The target is a DUF5655 domain-containing protein from Mycobacteriaceae.

Target sequence: MTVVDDWQRTCSEFRIEEIWTGVFASGFGEVGDGRSFSFHTEQHRLVVDIYRPRLAGPVPHDEDVVARGSRHLFEIDVTDERSLAAAVRDVVSGLTR

Starting nanobody, numbered sequentially along the chain: QVQLQESGGGLVQPGGSLRLSCAASGDISSFYASGWYRQSPGKQRELVATISSSGKTYHVYSVKGRFTISRENAKNAWYLQMNSLKPEDTGVYYCHAEISVTTESWGQGTQVTVSS

Here is the predicted structure of the unmutated complex.
């Protein structure tokens, strides 16, 4: 195993790159398998889009969406970063099983 | 797949009441949430109310205090009691099930018209 392999293995983990909390929470991140995701709150639901790997440009488009999921916001404090991040991880995990 | 069917819509005068029912073709006890949306002419479908599997409820501000969502697992059904109806409540009402993070189901819709 080389140093490059270790770096690539580390970079292939689930992570949230940006997260904005509040009534209109949103953000984006990486699934960990080459796909990215974005999320936002809408009508008392957390909505997550998973995008295909190797996007054509820097901003994903609707045709890049390969999976979409959501959950209700009950028991989620969207003003608390840890609560929101845990919910995002749960939805992404459900979409990628 | 779960099928949903609304009933209880109709024509009612302002200040009147209606009770909408949603019947599901399968067991609803494991649904993440059950809800009601509505769509007025020329507008997008919008949430009205939702109820979680544990019985927690959320109502949008415009209906809070007038509408009440409820759920009856034994009958595989949920309801929307609509009181003090206003012309602004006119629209097609759709029941909605959030079965899992990847799976949802919608009814075909029932017309509610509030007019004198």
């Amino acid at each position: 195993m080389t140093v490059v392999d270790d770096w690539q293995r580390t970079c292939s983990e689930f992570r949230i790159e940006e997260i904005w909390t509040g009534v209109f929470a949103s953000g984006f991140g990486e699934v960990g398998d080459g796909r990215s995701f974005s999320f936002h709150t809408e009508q008392h639901r957390l909505v997550v889009d998973i995008y295909r790997p190797r996007l054509a440009g820097p901003v994903p488009h609707d045709e890049d969406v390969v999976a979409r999921g959501s959950r209700h916001l009950f028991e989620i404090d969207v003003t608390d970063e840890r609560s929101l991040a845990a919910a995002v991880r749960d939805v992404v995990s459900g979409l990628t099983r | 797949q779960v099928q949903l069917q609304e009933s209880g819509g109709g024509l009612v005068q302002p200040g009147g009441s209606l009770r909408l029912s949603c019947a599901a073709s399968g067991d609803i006890s494991s649904f993440y949430a059950s809800g009601w949306y509505r769509q007025s002419p020329g507008k997008q479908r919008e949430l009205v109310a939702t109820i979680s599997s544990s019985g927690k409820t959320y109502h949008v501000y415009s209906v809070k205090g007038r509408f009440t969502i409820s759920r009856e697992n034994a009958k595989n059904a949920w309801y929307l009691q609509m009181n003090s109806l206003k012309p602004e409540d006119t629209g097609v009402y759709y029941c909605h099930a959030e079965i899992s993070v990847t799976t949802e189901s919608w009814g075909q819709g029932t017309q509610v018209t509030v007019s004198s």

All structures and effects on binding described here are inferred by computation, not observed in experiments.

## Design 1: S54T

The S54T mutation is predicted to be inconsequential. In the binder's CDR2, Ser54 only grazes the target's Glu75, and threonine makes no lasting contact. The starting design remains the running best.

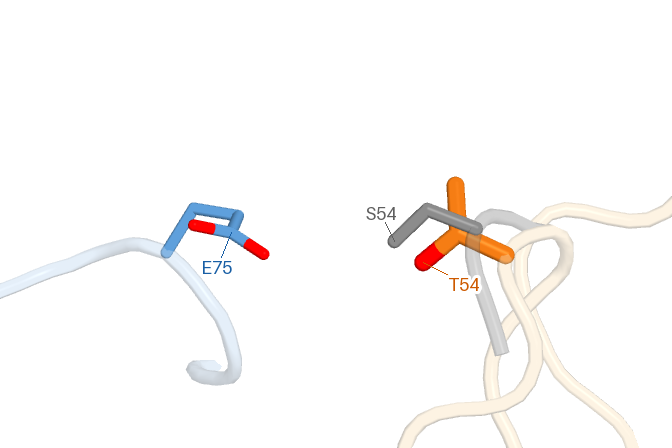
S54T beside the target's Glu75, with the old side chain in gray, the new one in orange and target residues in blue. Here and below, any dashes link polar atoms that lie close in one sampled model; some don't hold up in repeat predictions, and the text doesn't count them.

## Design 2: S52Q

S52Q is predicted to impair binding severely. The binder's Ser52, also in CDR2, rests against Phe74 in a target loop. With glutamine, the complex cannot be placed reliably, so its contacts are unknown. A longer side chain may not fit so close to the ring.

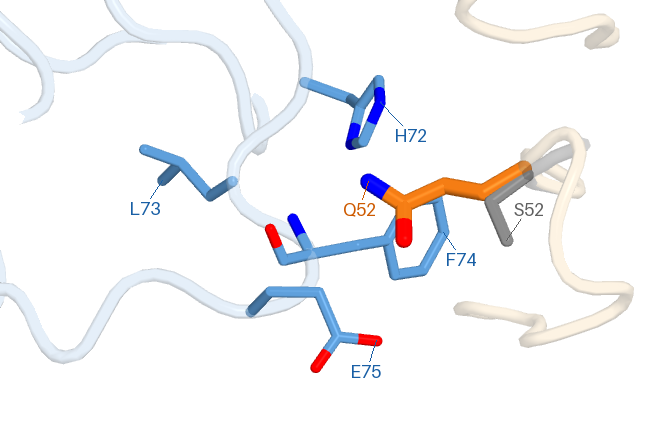
S52Q laid onto the earlier pose, with the target's His72, Leu73, Phe74 and Glu75.

## Design 3: S52W and K56R

Following S52W and K56R, the modelled complex is far less stable. In the running best, the binder's Ser52 and Lys56 both lie against the target's Phe74, and Lys56 forms a salt bridge with the target's Glu75. Again no trustworthy pose emerges. Crowding at position 52 would fit the glutamine result, but this design cannot separate the two mutations.

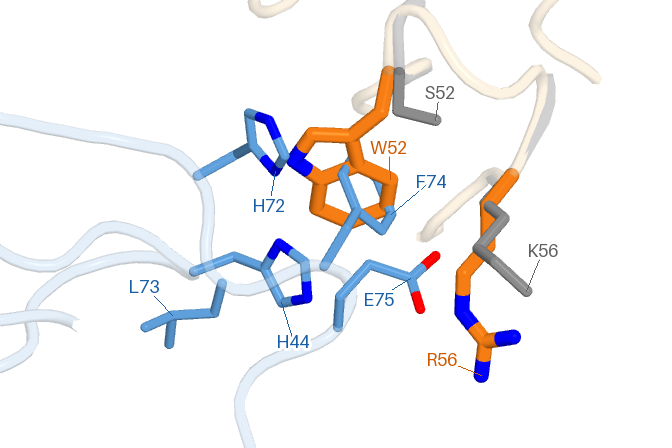
S52W and K56R laid onto the earlier pose, with the target's His44, His72, Leu73, Phe74 and Glu75.

## Design 4: S54G

With S54G, the binder is expected to hold the target about as well as the running best does. The faint contact with the target's Glu75 disappears. Since both glycine and threonine are tolerated, this position probably contributes little.

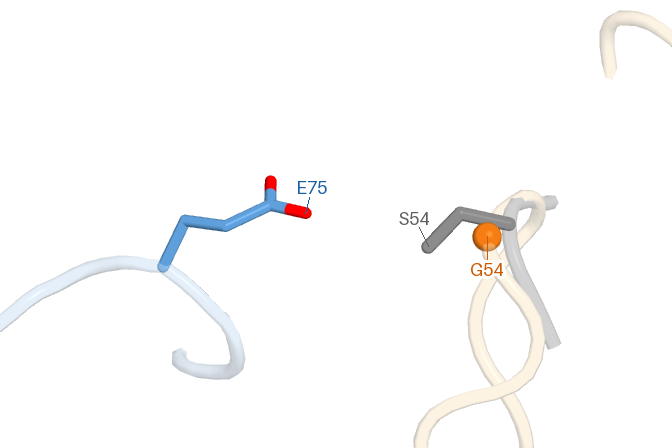
S54G beside the target's Glu75.

## Design 5: T102S

T102S tightens the binder's predicted hold and becomes the running best. In CDR3, Thr102 packs against Leu95 on a target helix, whereas serine only brushes that leucine and the target's Arg68. The contacts do not explain the gain, though losing a branch might let the loop settle more easily.

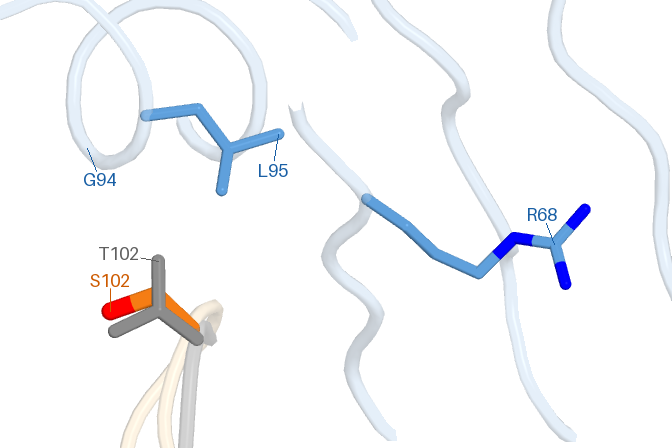
T102S with the target's Arg68, Gly94 and Leu95.

## Design 6: V101M and S102M

The binder with V101M and S102M is predicted to underperform the running best. Its Val101 makes a backbone-to-backbone hydrogen bond with Ser70 on a target strand and nestles against the target's helical Val91 and Gly94. Met101 keeps the bond but trades Gly94 for the target's Asp90, while Met102 packs against the target's Leu95. The longer side chains may fit the helix less well, but neither can be blamed individually here.

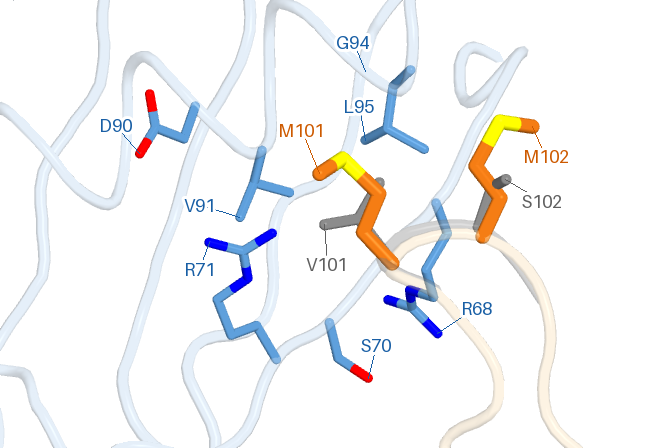
V101M and S102M with the target's Arg68, Ser70, Arg71, Asp90, Val91, Gly94 and Leu95.

## Design 7: V101M

On its own, V101M is predicted to be highly detrimental. Methionine again lies against the target's Asp90 and Val91, and this time the backbone bond to the target's Ser70 is lost along with the Gly94 contact. Elsewhere, the binder's Lys56 gains packing against the target's Glu75. Compact valine seems better suited to touching the helix while its backbone pairs with the strand.

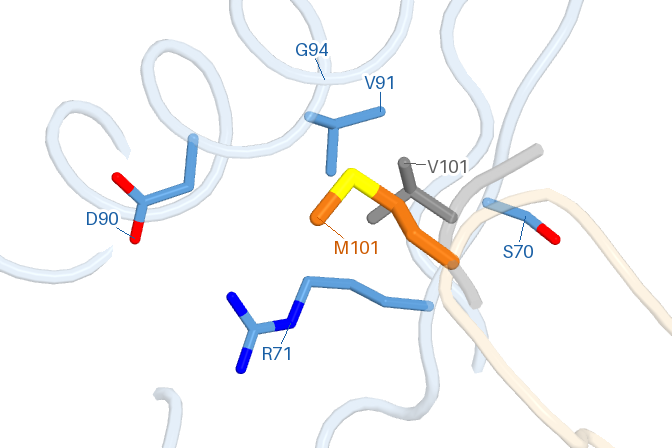
V101M with the target's Ser70, Arg71, Asp90, Val91 and Gly94.

## Design 8: V101F

V101F appears, in the prediction, to impair binding. Phenylalanine keeps all of valine's contacts, including the backbone bond, and also reaches the target's Arg71 and Asp90. The contacts alone do not explain the loss, but both larger residues fare worse than valine, suggesting that room is limited.

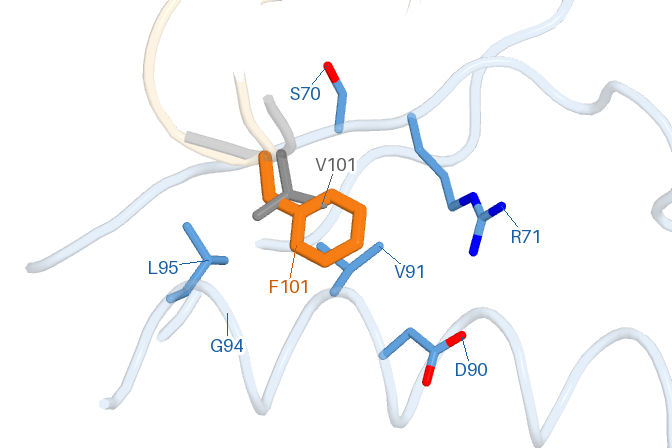
V101F with the target's Ser70, Arg71, Asp90, Val91, Gly94 and Leu95.

## Design 9: Y32H

Following Y32H, the modelled complex is more stable, and this design becomes the running best. In CDR1, Tyr32 leans on the target's Arg71 and makes a backbone hydrogen bond to the target's His72. Histidine keeps the bond and gives up the packing. No new contact accounts for the improvement.

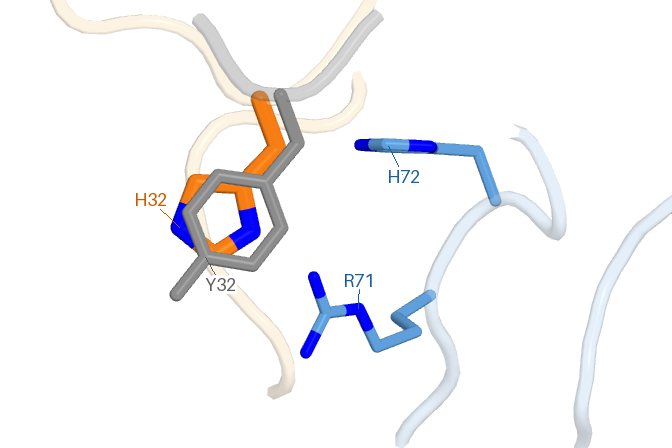
Y32H with the target's Arg71 and His72.

## Design 10: T57V and E98Q

With T57V and E98Q, the binder is expected to bind more tightly, and both mutations are carried forward. CDR2 position 57 only skims the target's Phe74, before and after. In CDR3, Glu98 forms a salt bridge with the target's Arg45, packs against its Arg45, Arg71 and His72, and hydrogen-bonds to the His72 backbone. Gln98 instead hydrogen-bonds to the target's Arg45 and Ser70, including the Ser70 backbone. An amide can both donate and accept hydrogen bonds, which may suit these strands.

Elsewhere, the binder's own Arg45, in the framework, gains a backbone hydrogen bond to the target's Gln43. The binder's Thr50 now packs against the target's His72, while its His32 loses the bond to that residue.

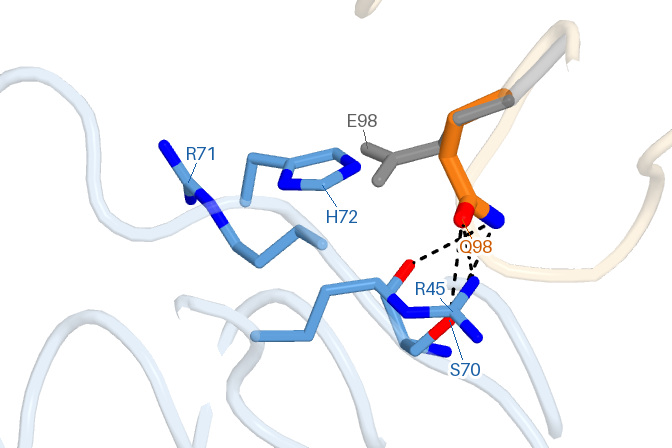
E98Q with the target's Arg45, Ser70, Arg71 and His72.

## Design 11: V57T

V57T leaves the predicted hold neither tighter nor looser. Either residue makes only glancing contact with the target's Phe74. Because this reversal leaves Gln98 in place, it points to E98Q as the source of the preceding gain. The running best keeps Val57.

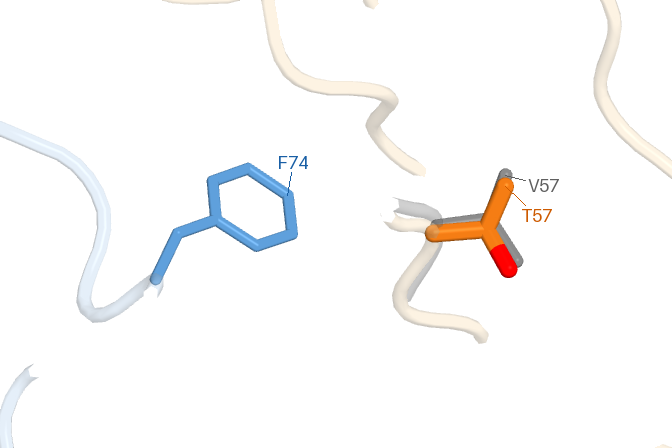
V57T beside the target's Phe74.

## Design 12: T50L

The binder with T50L is predicted to fall far short of the running best. Its Thr50, in CDR2, sits against the target's His72 and Phe74, and leucine reaches the target's His44 as well. However, the binder's Arg45 loses its bond to the target's Gln43, and its Gln98 loses the bond to the target's Ser70 backbone. The extra bulk may wedge the surfaces out of alignment.

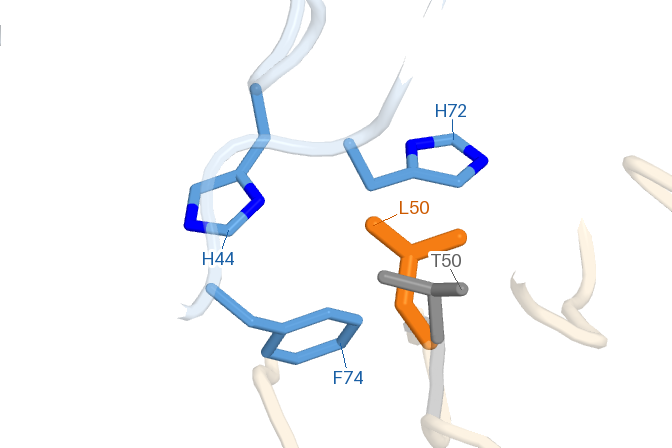
T50L with the target's His44, His72 and Phe74.

## Design 13: K56W

The predicted verdict on K56W is strongly unfavorable. The binder's Lys56 packs against the target's Phe74 and Glu75 and pairs its positive charge with the glutamate. Tryptophan retains only the Phe74 contact, and the binder's Tyr58 loses its own contact with that ring. Both the missing salt bridge and the added bulk could contribute.

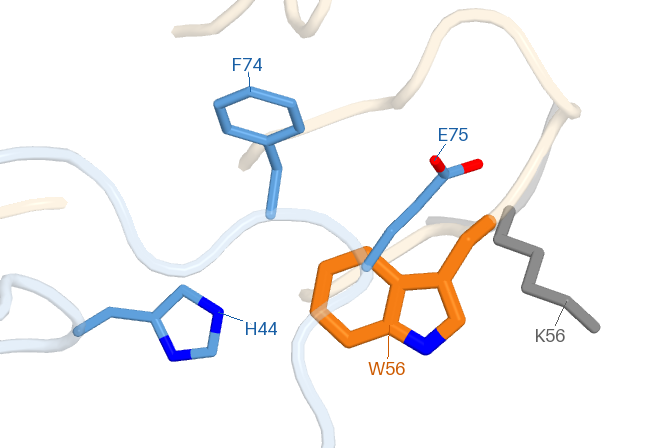
K56W with the target's His44, Phe74 and Glu75, the old binder laid onto the new pose.

## Design 14: T50V

T50V appears to have no real effect on predicted binding, and Thr50 stays. Valine has nearly the shape of threonine and packs against the same target residues, His72 and Phe74. Taken with the leucine result, this suggests that size and shape matter more here than the hydroxyl.

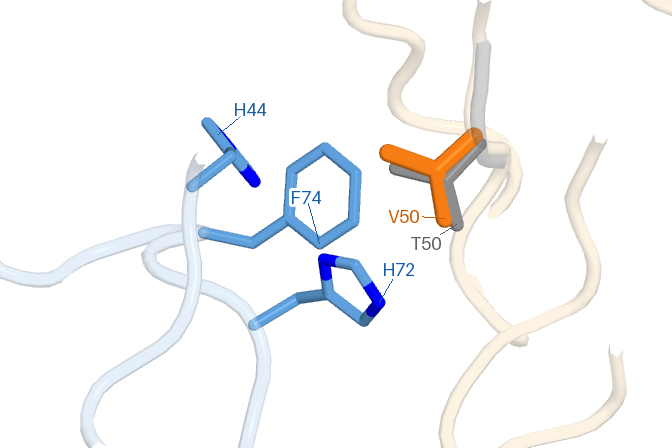
T50V with the target's His44, His72 and Phe74.

## Design 15: K56M and Y58F

Following K56M and Y58F, the modelled complex is less stable. Methionine preserves lysine's packing against the target's Phe74 and Glu75 but cannot form the salt bridge. Phe58, in CDR2, lies against the target's His44 and Phe74 as tyrosine does. The lost charge is a plausible cause, although an effect of removing the tyrosine hydroxyl cannot be excluded.

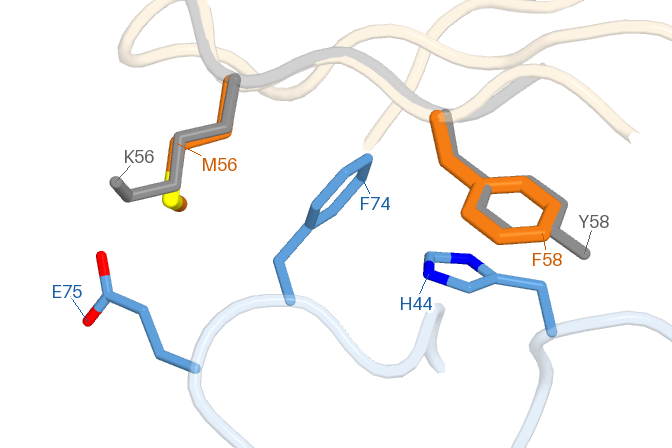
K56M and Y58F with the target's His44, Phe74 and Glu75.

## Design 16: Y58E

With Y58E, the binder is expected to bind much more loosely. Glutamate still touches the target's His44 and Phe74 and adds a hydrogen bond to His44, while the binder's Ala33 gains contact with Phe74. A broad aromatic face probably suits these two rings better than a carboxylate, which is costly to remove from water.

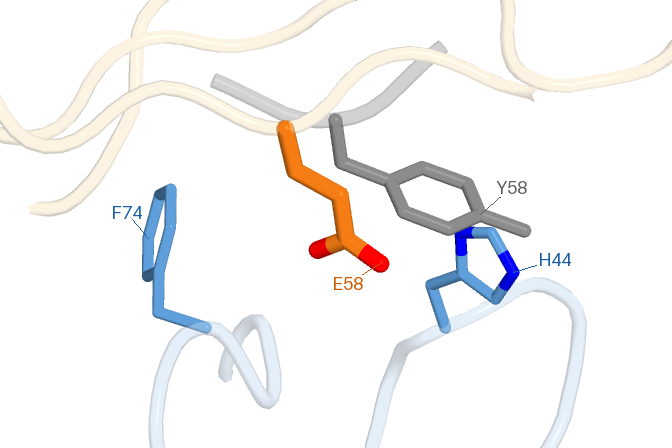
Y58E with the target's His44 and Phe74.

## Design 17: K56R

K56R leaves the predicted hold essentially unchanged, and Lys56 stays. Arginine no longer packs against the target's Glu75, but keeps the salt bridge to it and the contact with the target's Phe74. This supports a role for positive charge. It also suggests that S52W caused the loss in design 3, although that binder differed elsewhere.

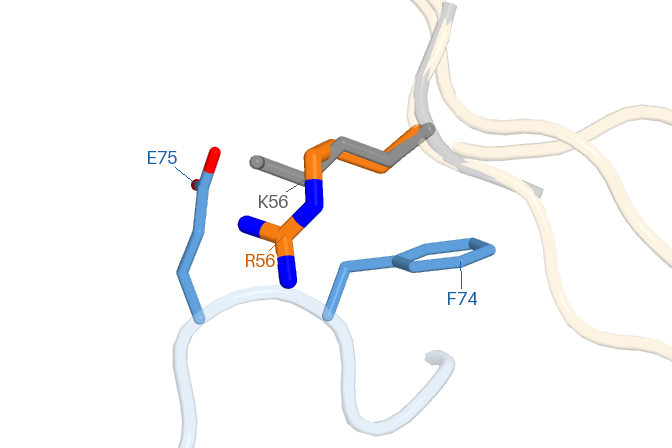
K56R with the target's Phe74 and Glu75.

## Design 18: V57M

The binder with V57M is predicted to match the running best, which keeps Val57. Despite its length, methionine is as marginal a neighbor of the target's Phe74 as valine is, so this side chain seems peripheral to the interface.

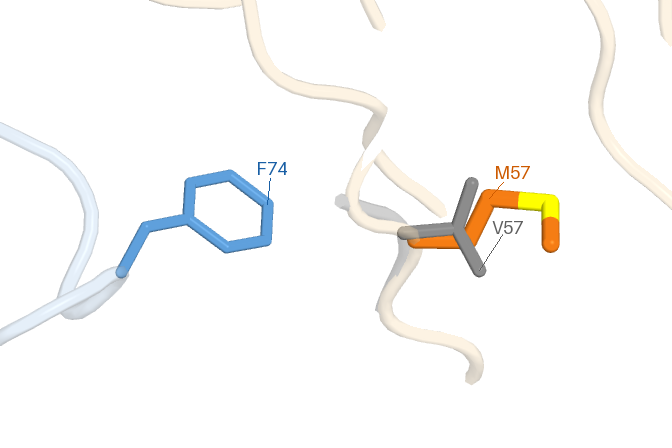
V57M beside the target's Phe74.

## Design 19: S102G

S102G is predicted to be detrimental, so Ser102 stays. Like serine, glycine lightly touches the target's Arg68 and Leu95, and it also brushes the target's Gly69. The binder's Val101 gains packing against Leu95, but its Gln98 loses the bond to the target's Ser70 backbone. Glycine's flexibility may unsettle CDR3.

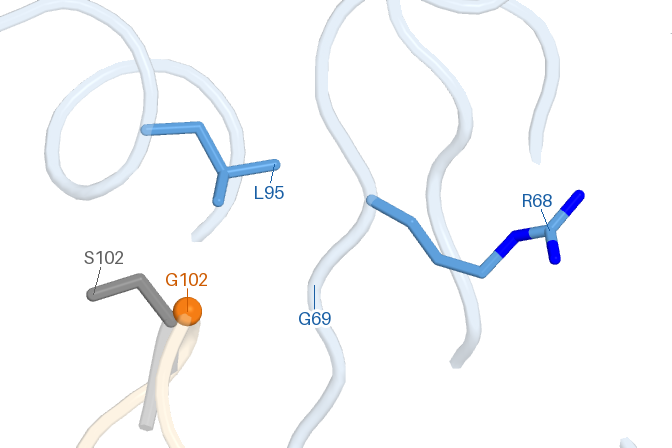
S102G with the target's Arg68, Gly69 and Leu95.

## The final design

The best binder overall is design 10, carrying Y32H, T57V, E98Q and T102S. It is predicted to bind far better than the starting design, and its interface is modelled with confidence.

Final sequence: QVQLQESGGGLVQPGGSLRLSCAASGDISSFHASGWYRQSPGKQRELVATISSSGKVYHVYSVKGRFTISRENAKNAWYLQMNSLKPEDTGVYYCHAQISVSTESWGQGTQVTVSS

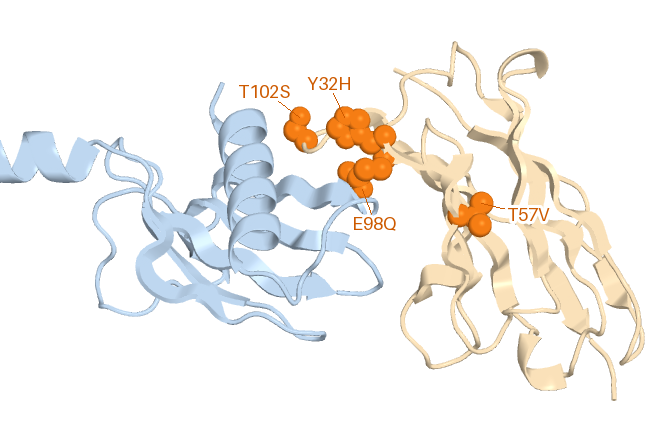
The whole final complex, with the target in pale blue, the binder in pale orange and the side chains that differ from the start as orange spheres.

## What the target wants

Around the target's His44, His72, Phe74 and Glu75, the predictions favor a close-fitting CDR2: threonine or valine at 50, small serine at 52, positively charged lysine or arginine at 56, and tyrosine at 58. Binder positions 54 and 57 tolerate every substitution tried.

Along the target's strands and helix, the predictions favor glutamine at binder position 98, bonding to the target's Arg45 and Ser70, and compact valine at 101, pairing with the Ser70 backbone. Serine is preferred at 102 and histidine at 32, for less clear reasons. Other modelled contacts were never tested by mutation: the binder's Arg45 and Leu47 bond to the target's Gln43, its Ala33 rests on the target's His72, and its Glu104 forms a salt bridge with the target's Arg45.

The predictions argue against larger side chains at binder positions 50, 52 and 101, an uncharged residue at 56, glutamate at 58 and glycine at 102. Throughout, they favor a snug fit that preserves the backbone hydrogen bonds over simply touching more of the target.